# Editing a minibinder against ApaG

The surface we are looking at belongs to ApaG, a protein from Pseudomonas paraeruginosa. It is made mostly of β-strands and their connecting loops, with hydrophobic side chains lying among charged ones. A 79-residue minibinder covers it with two strands, a helix and neighbouring loops.

Here is the target: MSDTQHQVNVRVDTRYLPEQSAPEQNRFAFAYTVTIENRGEVSAQLLSRHWIITDGDGRTQEVRGAGVVGEQPLIAPGAQHTYTSGTVLATRVGSMRGSYQMLGSDGVAFDAAIPVFRLAVPGALH

And here is the starting binder: PEEREDEIFDRFLRAAQEVVRDYLRRNPDRRDAEVIWEIDPGKPRARLMIYDPSGDDRTAAELFRARMRIEDNRVVVYR

Co-folded model of the target and the binder:
């Protein structure tokens, strides 16, 4: 069930970056803009990120790191944090999912889920 | 007068891609490396990371890192 004190919603918008891609070398670049909204009752600090990246051939990579864009933002109840990141896939389509490791101002650690989203070169999905 | 954030984003992105191209030229056996960049044009600040792909539960090993800032109206890249 939900924990009303620790609710963080994650939204992701994606786009293909044709000028940063090299399709002849199987390199397809994508940007994803992440909006992290604290819907809970305590401030929540983003400590780290965990990404699970799956390409169109089913190959999966996991990436972990402290913070986002060199910071660990403290997100107050009702506030949000937005940043843009990106990656290069070896296939025209793929997906990403993951979580942020959060620490509430009440000392409670919890994960904020990043729901799965697609990365696709335009026209690659039906 | 301040540059628009979408223009700053594009400048960081182009710089990151140039760094990636240079890295792969010097490290041709790493064409399968995972490339992650992060850009906050409002700071402005950006980072580029390149990881060894692992394909399992373990965290991919970091092969390369660079940070980027705007200094004197230019993108400056730091290791």
């Amino acid at each position: 069930m939900s924990d009303t004190q620790h609710q963080v919603n994650v939204r992701v918008d994606t786009r293909y970056l044709p000028e940063q891609s090299a399709p002849e070398q199987n390199r397809f670049a994508f940007a994803y803009t992440v909006t992290i909204e604290n819907r809970g009752e305590v401030s929540a600090q983003l400590l780290s990120r965990h990404w699970i990246i799956t390409d169109g051939d089913g190959r999966t990579q996991e990436v972990r790191g402290a913070g986002v864009v060199g910071e660990q933002p403290l997100i107050a109840p009702g506030a949000q944090h937005t940043y843009t990141s990106g990656t290069v896939l070896a296939t025209r389509v793929g997906s990403m999912r993951g979580s942020y490791q959060m620490l509430g101002s009440d000392g409670v650690a919890f994960d904020a889920a990043i729901p799965v989203f697609r990365l696709a070169v335009p026209g690659a999905l039906h | 007068p301040e540059e628009r954030e979408d223009e700053i984003f594009d400048r960081f992105l182009r710089a990151a891609q140039e760094v990636v191209r240079d890295y792969l030229r010097r490290n041709p056996d790493r064409r399968d490396a995972e490339v992650i960049w992060e850009i906050d044009p409002g700071k402005p600040r950006a980072r580029l990371m390149i990881y060894d792909p692992s394909g399992d539960d373990r965290t991919a090993a970091e092969l390369f890192r660079a940070r980027m800032r705007i200094e004197d109206n230019r993108v400056v890249v730091y290791r």

Every structure and outcome you will see is computed rather than measured.

At the outset, the binder's first strand pairs with the target's backbone, Trp37 with Gly86 and Ile39 with Thr84. A binder loop pairs too, through Ala60 and the target's Glu62. Each mutant is built on, and compared with, the best design so far, which we'll call the working design.

## T59I

We begin with T59I, and its predicted affinity comes out ahead of the starting design's. In the binder's loop, Thr59 rests against the target's Arg64. Isoleucine keeps that contact and reaches Glu62 as well. Both target residues have charged tips on hydrocarbon stems, and a nonpolar side chain probably suits those stems better. We keep it.

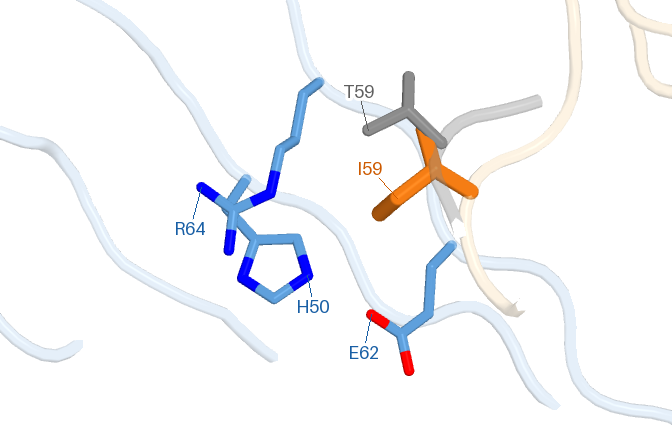
T59I beside the target's His50, Glu62 and Arg64, with the old side chain gray, the new one orange and target residues blue. Dashes in these pictures mark polar contacts in a single prediction; the text follows the consensus of the predictions, so the two can differ.

## D57G

D57G outperforms the working design in the prediction. Asp57, in the same loop, has no lasting contact with the target, and glycine only grazes the target's Glu62. Elsewhere, the model gains hydrogen bonds from the binder's Tyr51 to Arg49 and from its Ser54 backbone to Gln61, while the binder's Arg45 loses one to the Gly70 backbone. Perhaps glycine's flexibility lets the loop settle, or shedding a negative charge near Glu62 helps. The edit stays.

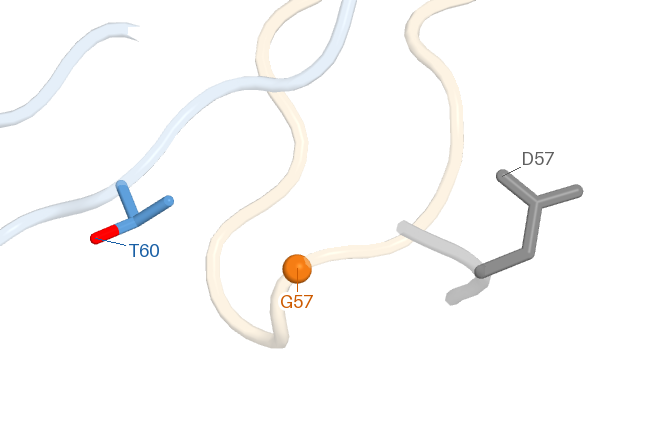
D57G near the target's Thr60, with the old binder laid onto the new pose.

## F9W

Now consider F9W, which sharply weakens predicted affinity. Phe9, on the binder's first helix, lies against the target's Thr84, beside the paired strands. With tryptophan, the complex cannot be modelled reliably, so we have no new contacts to read. The double ring may simply be too large. Phenylalanine stays.

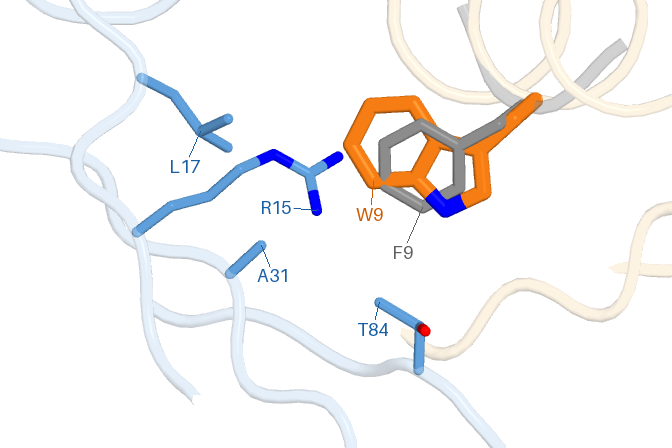
F9W with the target's Arg15, Leu17, Ala31 and Thr84.

## F9Y

Should we adopt F9Y, the target is expected to be held far more weakly. Tyrosine adds only a hydroxyl to the ring that meets the target's Thr84, yet again no trustworthy arrangement emerges. Taken with tryptophan, this suggests a site that resists extra length or polarity. We leave it out.

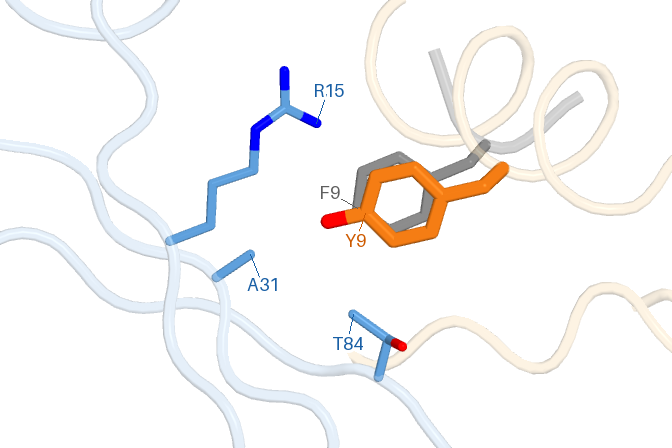
F9Y with the target's Arg15, Ala31 and Thr84.

## E38V

With E38V, predicted affinity is greatly diminished. Glu38, on the binder's first strand, forms a salt bridge with the target's Arg49, and both touches Val69 and hydrogen-bonds to its backbone. The mutant's placement on the target is uncertain. Valine is comfortable in strands, but its side chain can make neither polar interaction, which is the likely cost. We retain glutamate.

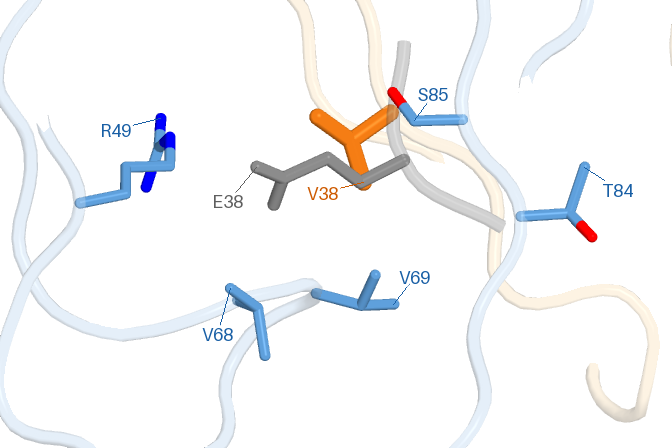
E38V among the target's Arg49, Val68, Val69, Thr84 and Ser85.

## V35K

For V35K, computed affinity comes out far behind the working design's. Val35, on the same strand, hydrogen-bonds through its backbone to the target's Thr87. Lysine loses that bond and merely brushes Gly86, Thr87 and Val88, while the binder's Arg47 comes close to the like-charged Arg49 of the target. Lysine has the same backbone groups, so I infer that the branched, nonpolar valine helps hold the strand in position. We keep valine.

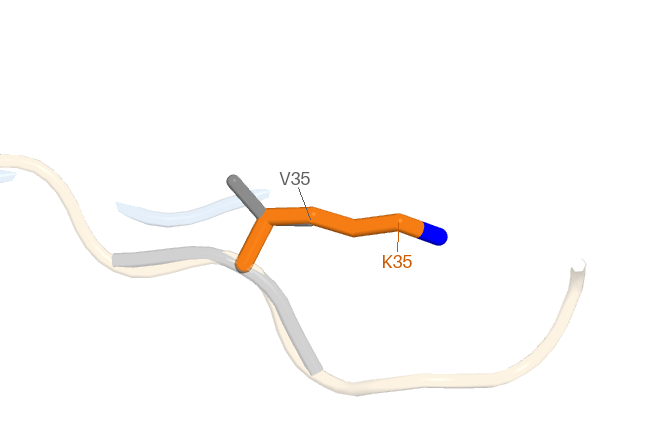
V35K, with no target residue close enough to be drawn.

## D52N

D52N underperforms the working design in predicted binding. Aspartate and asparagine at this loop position both make only glancing contact with the target's Gln61. Next door, however, the binder's Tyr51 loses its hydrogen bond to the target's Arg49. The aspartate's charge may help organize the loop and so position the tyrosine. Asp52 remains.

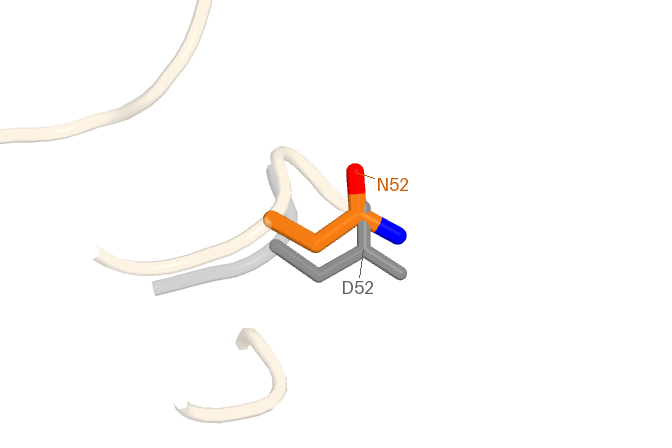
D52N, with no target residue near enough to show.

## G55P and D56S

Here we have G55P and D56S together, and the pair improves predicted affinity. Neither loop position holds a contact with the target, before or after. Farther away, the binder's Asp40 no longer sits close to the target's like-charged Glu71, though that proximity returns in later models. Proline might stiffen the loop, and serine removes a negative charge, but the contacts offer no clear explanation and we cannot divide the credit. Both go forward.

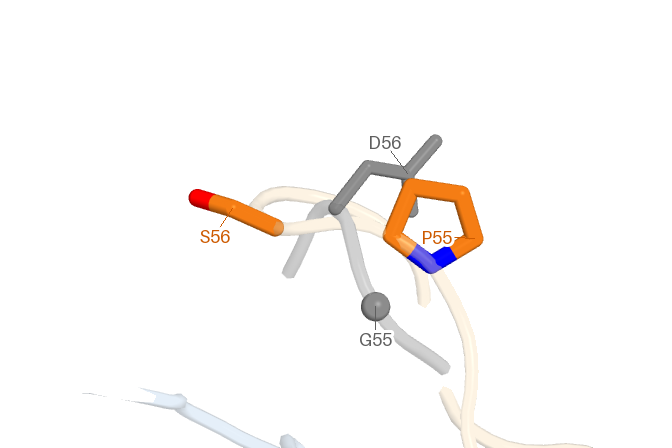
G55P and D56S, with no target residue within drawing range.

## Q17S

If we take Q17S, the model expects the target to be held more tightly. In the working design, Gln17 on the first helix leans on the target's Gln20 and hydrogen-bonds to its backbone. Serine hardly reaches that residue. So we lose a hydrogen bond and still gain, which the contacts don't explain. Possibly a short side chain is easier to accommodate here. Serine is carried forward.

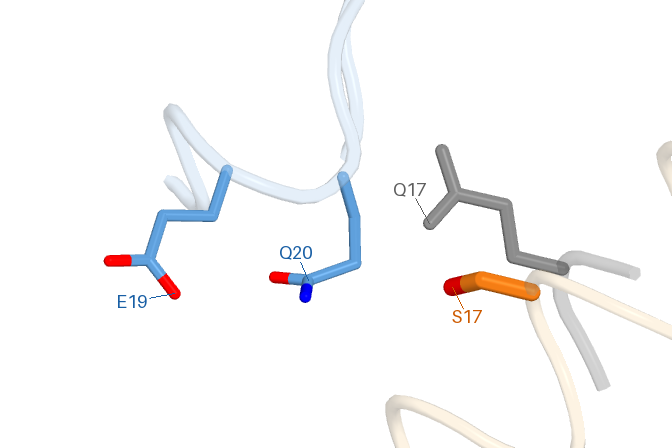
Q17S beside the target's Glu19 and Gln20.

## E34Q

E34Q leaves predicted affinity improved over the working design. Glu34, on the first strand, lies against the target's Ile53 and hydrogen-bonds to Thr87. Glutamine preserves both and adds a hydrogen bond to the target's Val88 backbone. An amide can donate a hydrogen bond where a carboxylate only accepts, and it may also sit more comfortably beside isoleucine. We keep it, even though the binder's Trp37 loses touch with the target's Leu17.

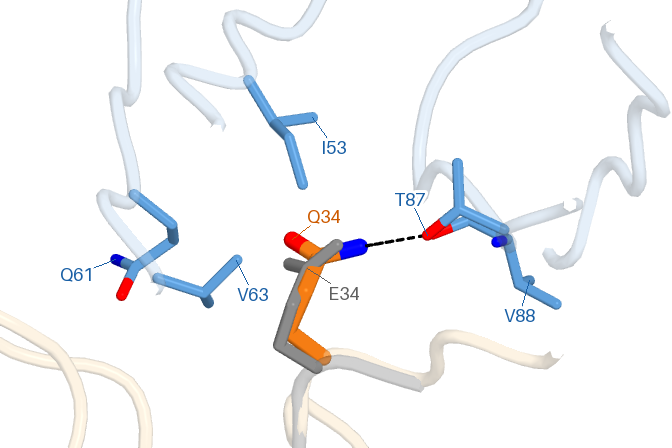
E34Q with the target's Ile53, Gln61, Val63, Thr87 and Val88.

## R31A and S54A

With R31A and S54A combined, predicted affinity comes out about even. The binder's loop residue Arg31 skims the target's Gln25 and Arg27, and alanine skims only Arg27. At position 54, the hydrogen bond to the target's Gln61 uses the binder's backbone, so it survives the loss of the serine hydroxyl. We adopt neither edit.

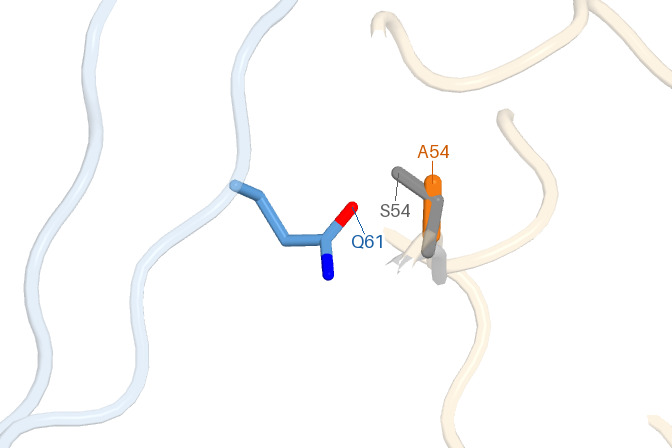
The S54A edit beside the target's Gln61.

## R31A

R31A on its own roughly matches the working design in the prediction. Again, a faint contact with the target's Gln25 goes and one with Arg27 remains. The arginine apparently contributes little, and comparison with the paired mutant suggests that S54A is close to neutral too. With nothing gained, Arg31 stays.

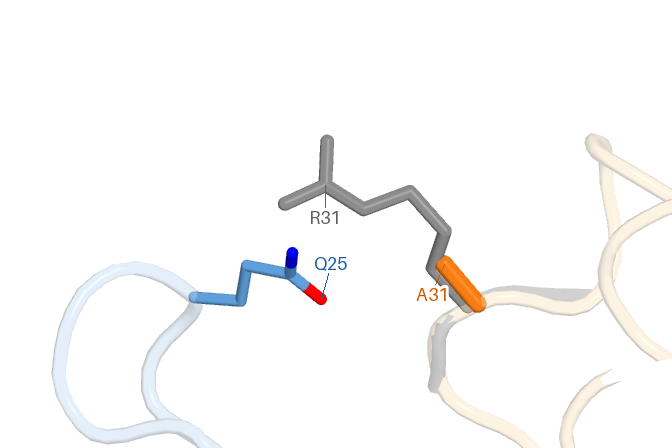
R31A near the target's Gln25.

## A60L

Next is A60L, which weakens predicted affinity. Leucine preserves alanine's backbone pairing with the target's Glu62 and adds contacts with Gln61 and Val63, while the binder's Trp37 regains the target's Leu17. But the binder's Ser54 loses its backbone hydrogen bond to Gln61. The added bulk may push the loop out of place, so more contact need not mean a better fit. We stay with alanine.

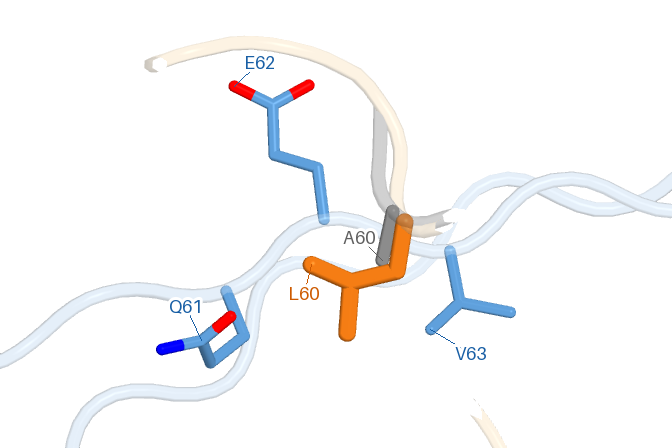
A60L against the target's Gln61, Glu62 and Val63.

## I59V

Should we make I59V, the target is predicted to be held about equally tightly. Valine covers the target's Glu62 and Arg64, as isoleucine does, and also meets Val63. Valine is about the size of the original threonine, so the earlier gain probably owes more to nonpolar character than to length. Isoleucine stays.

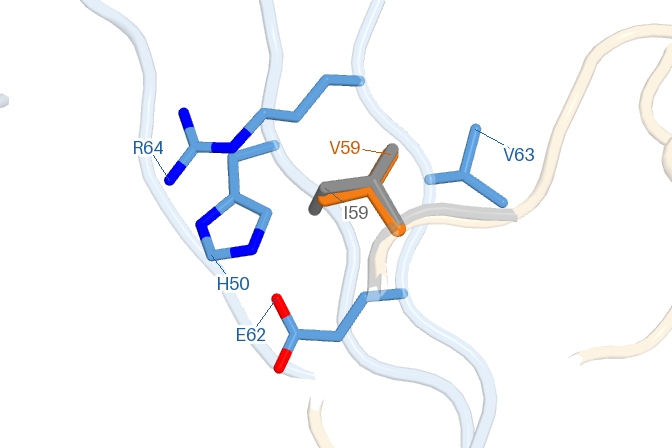
I59V with the target's His50, Glu62, Val63 and Arg64.

## D10Q

With D10Q, predicted affinity is essentially retained. Neither aspartate nor glutamine at this position on the first helix makes a persistent contact with the target, which presumably explains why removing the charge matters so little. We keep Asp10.

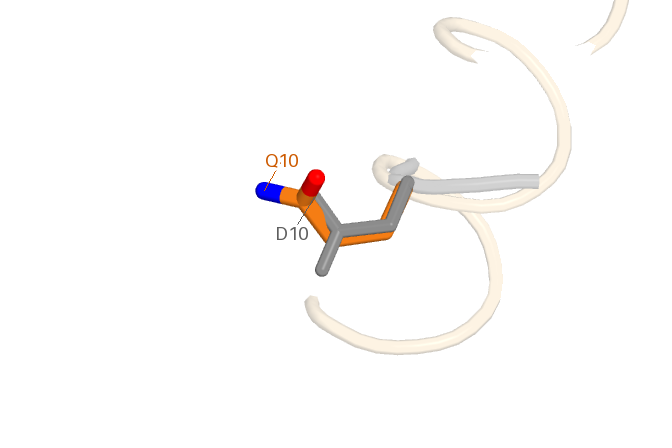
D10Q, with no target residue close enough to appear.

## F9L

For F9L, predicted affinity comes out about level with the working design's. Leucine rests on the target's Thr84, as phenylalanine does. The binder's Trp37 shifts its packing from the target's Ala31, Thr84 and Ser85 to Thr87 and Val88, and the binder's Glu38 picks up the target's Tyr83. Recalling tryptophan and tyrosine, we can infer that this site needs no aromatic ring, but prefers a nonpolar side chain no larger than phenylalanine. Phe9 remains.

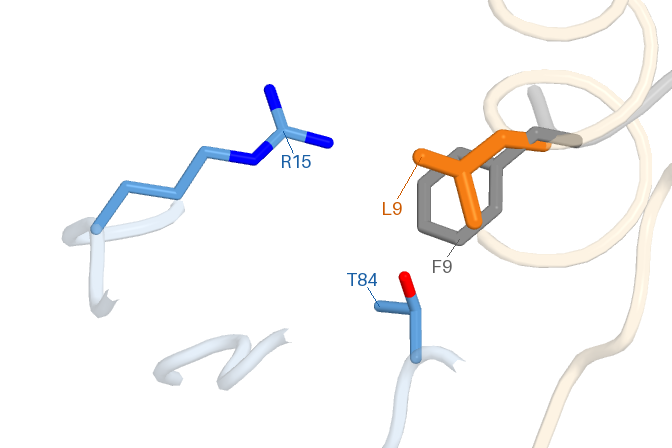
F9L with the target's Arg15 and Thr84.

## What ApaG wants from a binder

The best design overall carries Q17S, E34Q, G55P, D56S, D57G and T59I. It is predicted to bind far better than the starting design, and its interface is modelled with confidence.

Here is its sequence: PEEREDEIFDRFLRAASEVVRDYLRRNPDRRDAQVIWEIDPGKPRARLMIYDPSPSGRIAAELFRARMRIEDNRVVVYR

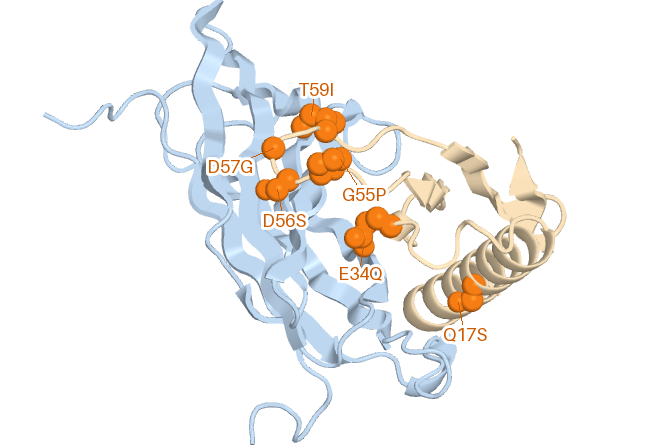
The final complex, with the target pale blue, the binder pale orange and side chains that differ from the start as orange spheres.

The predictions favor an interface built on backbone hydrogen bonds, from binder residues 35, 37 and 39 to the target's Thr87, Gly86 and Thr84, and from binder residue 60 to Glu62. Along the binder's strand, they favor a hydrogen-bonding amide at 34, valine at 35, and glutamate at 38 facing the target's Arg49. The binder's Trp37, Arg45, Arg47 and Tyr51 also supply contacts, though we have not tested replacements for them.

On the binder's helix, the models prefer phenylalanine or leucine at 9, and serine over glutamine at 17. In the loop, they prefer aspartate at 52, proline and serine together at 55 and 56, glycine at 57, isoleucine or valine at 59, and a small alanine at 60.

What they advise against is a larger or more polar ring at 9, lysine at 35, giving up the acid at 38 or 52, and extra bulk at 60.